Side chains at the interface between a nanobody and a Citrobacter DUF1883 protein

The starting design is a nanobody of 119 residues, set against a DUF1883 domain-containing protein from Citrobacter.

The target, possibly one domain of the full protein: MSHIHSREHMDDGNVVTVQCSHQINVLLMDDSNYSSYKRGGRCTYYGGFYERFPANIAVPHSGFWNVVLALPAGHRANIRYSINVI

The starting nanobody: QVKLQESGGGLVQPGESLTLSCAVSVRLFTISILGWYRQAPGKQREMVASINIFGVTNYLDSVKGRFTVSRDNTKNTVKLQMNSLKPEDTAIYYCNAVRNRGPKNYDYWGQGTQVTVSS

Residues are numbered sequentially along each chain, not by an antibody scheme. All structures here are computer models, and all effects on binding are predicted from them, not measured.

How does the nanobody sit? In CDR1, Arg27 forms a salt bridge with the target's Glu51, and Phe29 lies against its Phe49 and Pro72. CDR2 reaches from the target's N-terminus to the end of a helix spanning target residues Tyr37 to Arg39. CDR3 follows the next stretch of the target, a loop from Gly40 to Tyr46, with the binder's Asp107 paired with Arg42. Each trial makes one substitution in the current lead, the best design so far, and is compared with it.

Does glycine in place of Asn58 do anything to binding at all? Yes, it is predicted to weaken it. This CDR2 asparagine hydrogen-bonds to the backbone of the target's Arg39 and Gly40. Glycine has no side chain to offer and keeps no lasting contact, while the binder's Asn52 also comes away from Gly40. The asparagine probably helps hold CDR2 at the helix end, and it stays.

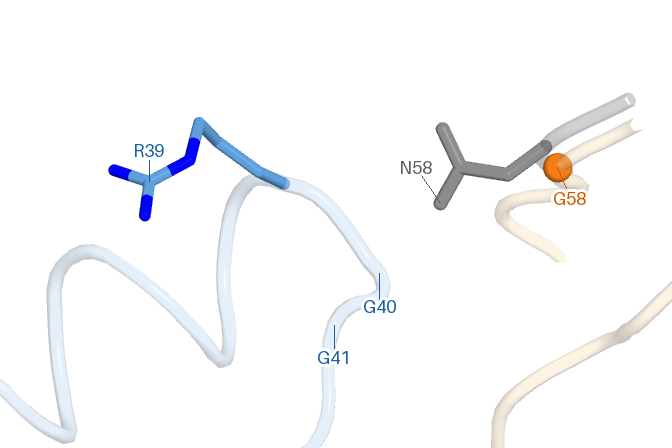
Glycine in place of Asn58 near Arg39, Gly40 and Gly41, with the old side chain gray, the new residue orange and the target blue. Only one of the repeated predictions is pictured each time, with dashes for its possible hydrogen bonds; a bond that most other predictions lack is treated as absent in the text.

Briefly, what does arginine in place of Phe54 do? It badly impairs predicted binding. The CDR2 ring rests among the target's Met1, His3, Tyr37, Val68 and Ala70, a largely nonpolar patch. With arginine the model finds no reliable placement for the nanobody, so there are no new contacts to read. A charged group plausibly fits poorly in such surroundings. The lead is unchanged.

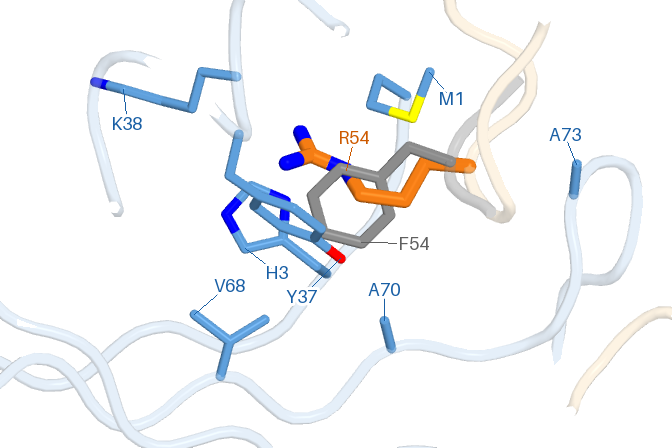
Arginine in place of Phe54, overlaid on the earlier pose near the target's Met1, His3, Tyr37, Val68 and Ala70.

With tyrosine in place of Asp107, is binding stronger or weaker? Much weaker, by prediction. The CDR3 aspartate sets its negative charge against the target's Arg42. Tyrosine is neutral and far larger, and the variant settles into no trustworthy pose. Either lost charge or added bulk could be responsible. We keep the aspartate.

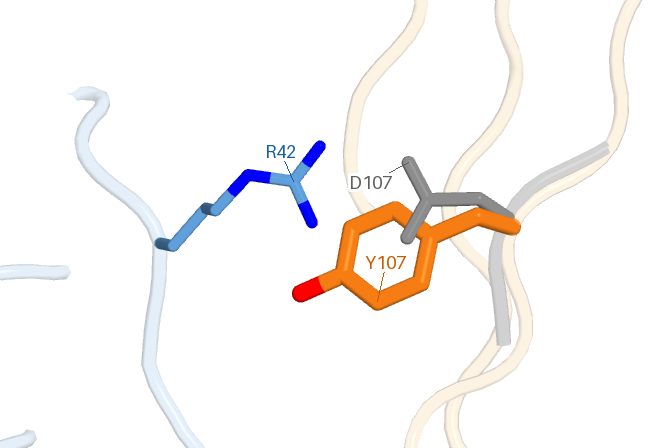
Tyrosine in place of Asp107, overlaid on the earlier pose beside the target's Arg42.

How does leucine in place of Asn105 alter the interaction? The modelled interaction is enhanced. The CDR3 asparagine hydrogen-bonds to the backbone of the target's Cys43. Leucine gives up that bond but lies against Arg42, Cys43 and Thr44, and the binder's Val98 now meets Arg42 too. Even polar residues have carbon-rich portions, and covering them seems to be worth more here than the hydrogen bond. This variant becomes the current lead.

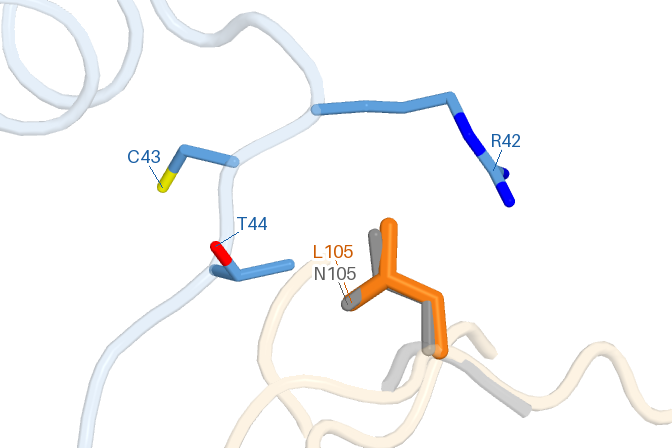
Leucine in place of Asn105, beside the target's Arg42, Cys43 and Thr44.

Is there any penalty for lysine in place of Val56? Yes, a heavy one is predicted. In the current lead this CDR2 valine touches the target's Met1, Arg39 and Gly40. Lysine keeps the latter two and loses Met1, while the binder's Asn73 gains a hydrogen bond to the backbone of the target's Ala73. A likely difficulty is positive charge brought close to the target's Lys38 and Arg39. Valine remains.

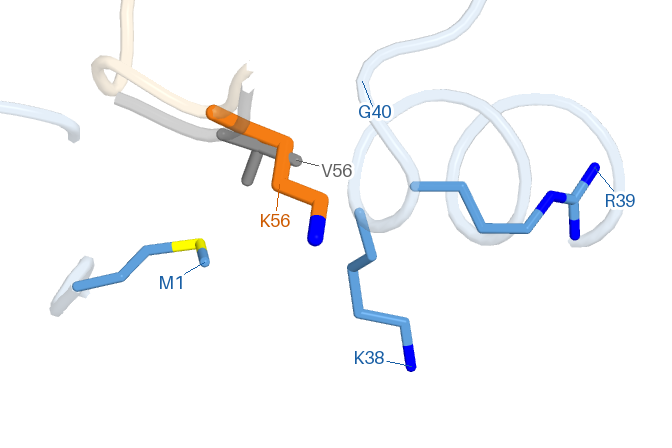
Lysine in place of Val56, near the target's Met1, Lys38, Arg39 and Gly40.

Does tryptophan in place of Asp107 make any difference? Yes, it greatly weakens predicted binding. An indole ring can stack against arginine, but it cannot reproduce the salt bridge to the target's Arg42, and no dependable pose emerges. As with tyrosine, charge and size change together, so we cannot separate them. The lead stands.

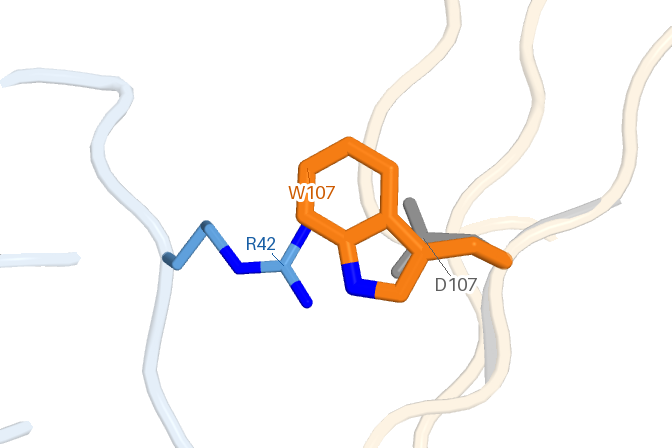
Tryptophan in place of Asp107, overlaid on the earlier pose beside the target's Arg42.

In short, what comes of valine in place of Phe29? It improves computed binding. Both residues lie against the target's Phe49 and Pro72, and both hydrogen-bond through their backbone to its Asn25. The contacts therefore do not explain the gain, though they show that this CDR1 position can reach its partners without a ring. Valine joins Leu105 in the current lead.

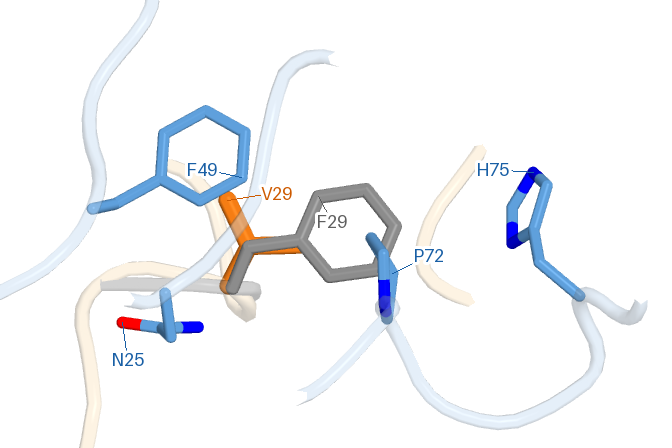
Valine in place of Phe29, near the target's Asn25, Phe49, Pro72 and His75.

Which word fits binding with aspartate in place of Asn100, stronger or weaker? Weaker, and the predicted drop is large. This CDR3 asparagine rests on the target's Thr44 and Tyr45 and hydrogen-bonds to the backbone of Cys43. Aspartate keeps the packing but bonds to the backbone of Tyr45 instead. Its side chain cannot donate a hydrogen bond as an amide does, and its charge may be costly to bury against this loop. Asparagine is retained.

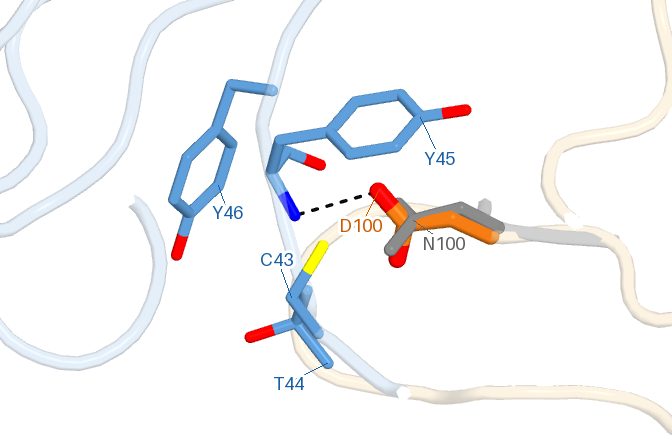
Aspartate in place of Asn100, along the target's Cys43, Thr44, Tyr45 and Tyr46.

What happens to the interaction with aspartate in place of Gly102? It is essentially unaltered in the prediction. In the current lead this CDR3 glycine only grazes target residues Thr44 to Tyr46. Aspartate leans on Tyr46 and hydrogen-bonds to the backbone of Gly47, but the binder's Asn100 loses its bond to Cys43 and its contact with Thr44. Gains and losses may cancel, and the lead keeps glycine.

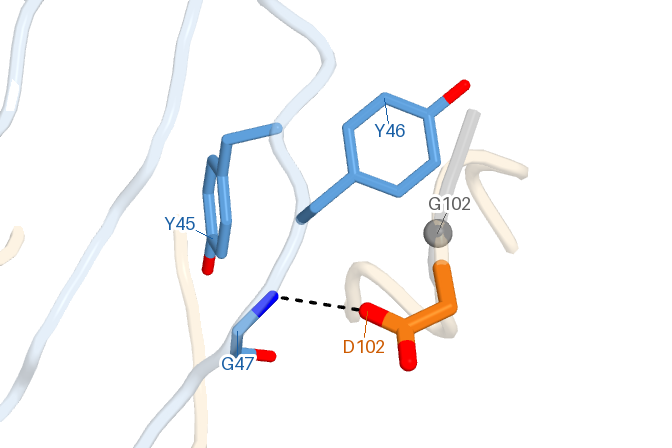
Aspartate in place of Gly102, near the target's Tyr45, Tyr46 and Gly47.

Does asparagine in place of Asp107 carry a penalty? Yes, a large one is computed. Asparagine has nearly the shape of aspartate without the charge, and it scarcely reaches the target's Arg42. The binder's Val98 also loses Arg42, and its Asn100 loses Thr44. Bulk cannot be the trouble this time, so the missing negative charge is the simplest explanation for all three replacements. Asp107 stays.

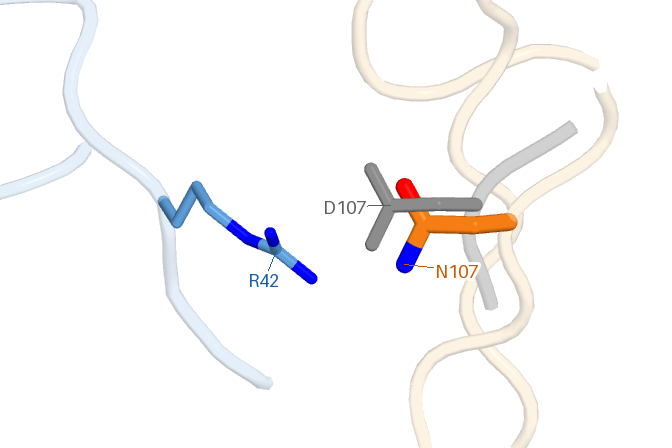
Asparagine in place of Asp107, beside the target's Arg42.

Does asparagine in place of Ser32 affect binding at all? Yes, the model has it weakening sharply. The CDR1 serine sits against the target's Tyr45. Asparagine keeps that contact and hydrogen-bonds to the backbone of Cys43, while the binder's Asn100 loses its own bond there, so the two may be competing. Yet Asn100 loses that same bond with aspartate at 102 and little changes overall, so the exchange alone hardly explains the drop. We keep serine.

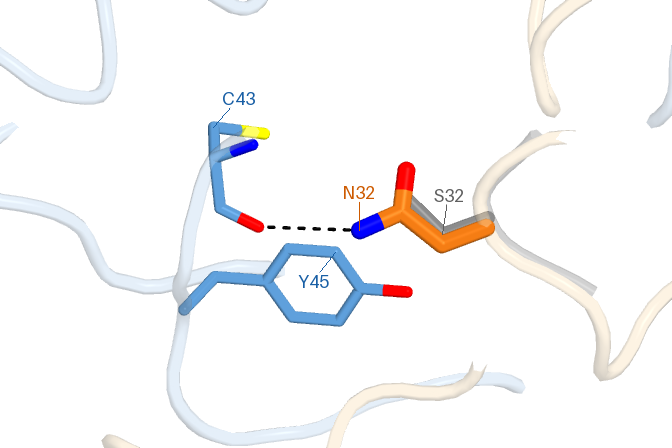
Asparagine in place of Ser32, near the target's Cys43 and Tyr45.

Briefly, what about isoleucine in place of Phe54? It improves predicted binding. In the current lead the ring touches the target's Met1, His3, Tyr37 and Ala70, whereas isoleucine touches only His3 and Tyr37. A shorter list of neighbours does not account for the gain. Taken with the arginine trial, the result suggests a site that favors nonpolar character without needing an aromatic ring. Isoleucine is carried forward with Val29 and Leu105.

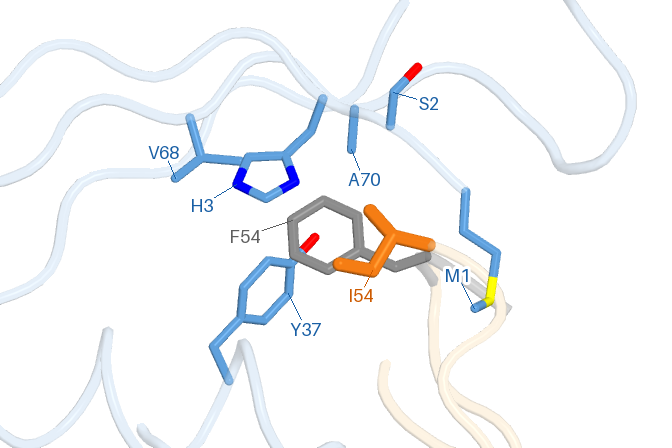
Isoleucine in place of Phe54, near the target's Met1, His3, Tyr37, Val68 and Ala70.

With asparagine in place of Gly55, is binding stronger or weaker? Neither; the predictions are about equal. This CDR2 glycine just brushes the target's Met1, and asparagine rests against its Ala73 instead. The position seems peripheral enough to accept a side chain without profiting from it. The lead does not change.

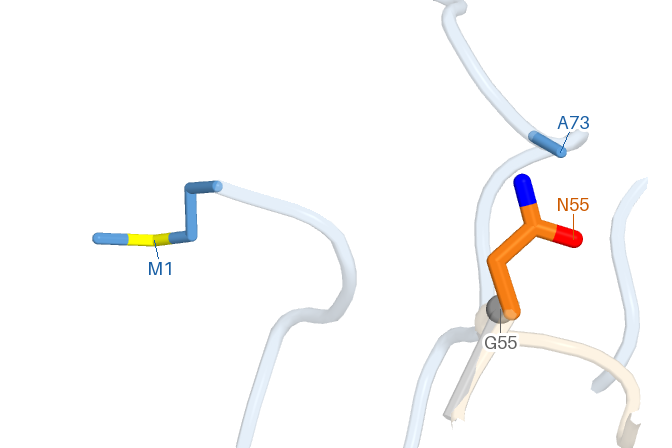
Asparagine in place of Gly55, near the target's Met1 and Ala73.

How does the interaction respond to leucine in place of Thr30? It is computed to stay much the same. The CDR1 threonine makes only glancing contact with the target's Phe49, and leucine does no more, while the binder's Ile53 slips off the target's Asn25. A greasier side chain presumably adds little unless it really reaches the surface. Threonine remains.

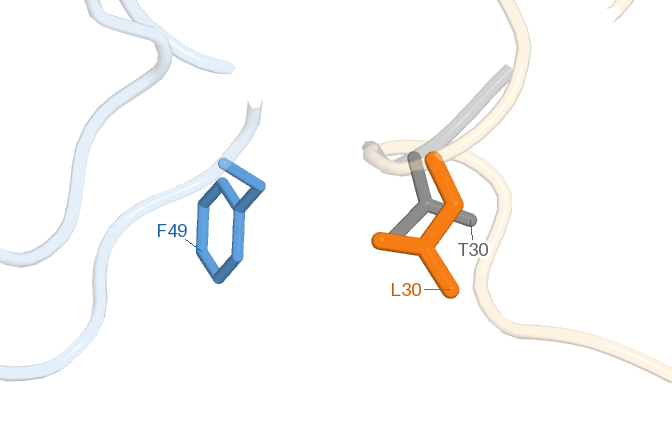
Leucine in place of Thr30, near the target's Phe49.

Any cost to aspartate in place of Asn52? Yes, the predicted cost is severe. This CDR2 asparagine hydrogen-bonds to the backbone of the target's Tyr37 and lies against Gly40. With aspartate the model cannot place the nanobody convincingly. Helix ends like this one expose carbonyl oxygens, which would welcome an amide donor and repel a carboxylate, so that is a plausible cause. The lead keeps asparagine.

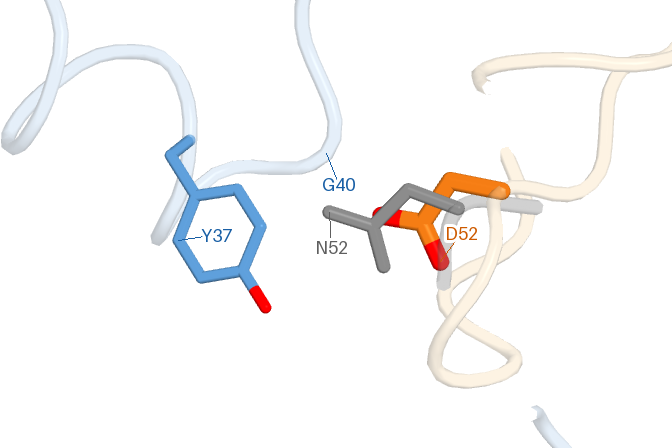
Aspartate in place of Asn52, overlaid on the earlier pose near the target's Tyr37 and Gly40.

Does arginine in place of Asn52 change binding? Yes, it is expected to weaken it greatly, and again no credible pose is found. Arginine can donate hydrogen bonds, but it is much longer and would bring positive charge near the target's Arg42. With both charges faring badly, the spot beside the target's Tyr37 and Gly40 appears to suit a compact, neutral donor. Asn52 is kept.

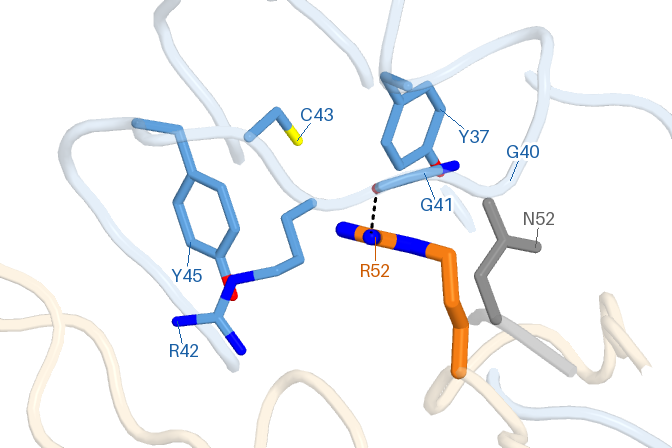
Arginine in place of Asn52, overlaid on the earlier pose near the target's Tyr37, Gly40, Arg42 and Tyr45.

In brief, what does serine in place of Asn52 do? It impairs modelled binding, though less than the charged residues do. Serine still meets the target's Gly40 but makes no bond to its Tyr37, probably being too short. The binder's Ile53 and Asn73 gain hydrogen bonds to the backbone of the target's Ala73, while Val29 loses its bond to Asn25 and Ile54 leaves His3. Reach seems to matter as well as neutrality, and the lead is unchanged.

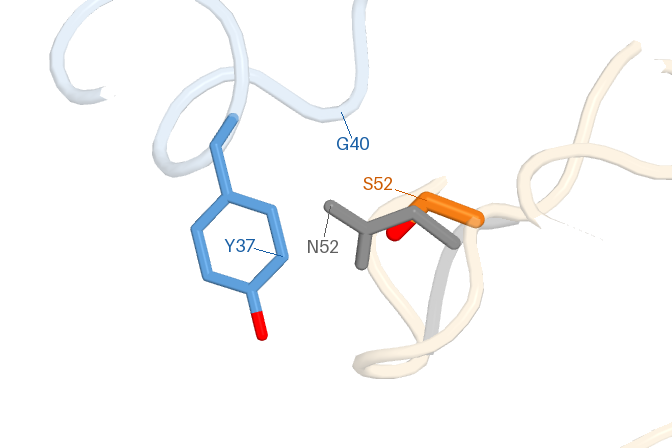
Serine in place of Asn52, near the target's Tyr37 and Gly40.

The best design overall thus has valine in place of Phe29, isoleucine in place of Phe54 and leucine in place of Asn105. Its predicted binding is far better than that of the starting design, and its interface is modelled with confidence.

Its sequence: QVKLQESGGGLVQPGESLTLSCAVSVRLVTISILGWYRQAPGKQREMVASINIIGVTNYLDSVKGRFTVSRDNTKNTVKLQMNSLKPEDTAIYYCNAVRNRGPKLYDYWGQGTQVTVSS

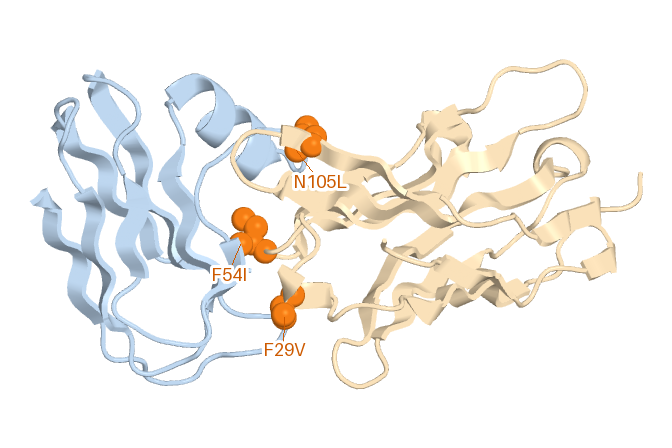
The whole final complex, with the target pale blue, the binder pale orange and the side chains that differ from the start as orange spheres.

So what does this target want from a binder? The predictions favor a negative charge at binder position 107, facing the target's Arg42. They favor asparagines at 52, 58 and 100, bonding to the target's backbone at Tyr37, Arg39 and Cys43 respectively. They also favor branched nonpolar side chains: valine at 29 against Phe49 and Pro72, isoleucine at 54 against His3 and Tyr37, valine at 56 against Arg39 and Gly40, and leucine at 105 along Arg42 to Thr44. The binder's Ser32 is best left small beside the target's Tyr45. Its Arg27 still pairs with the target's Glu51, though no trial tests that bridge.

And what do the predictions advise against? They disfavor removing the charge at binder position 107, adding positive charge at 54 or 56, putting either charge at 52 or aspartate at 100, and shortening the side chains at 52 or 58. Positions 30, 55 and 102 accept the substitutions tried without benefit. Throughout, a new contact is no guarantee of better predicted binding, and it has to be weighed against what the neighbouring residues lose.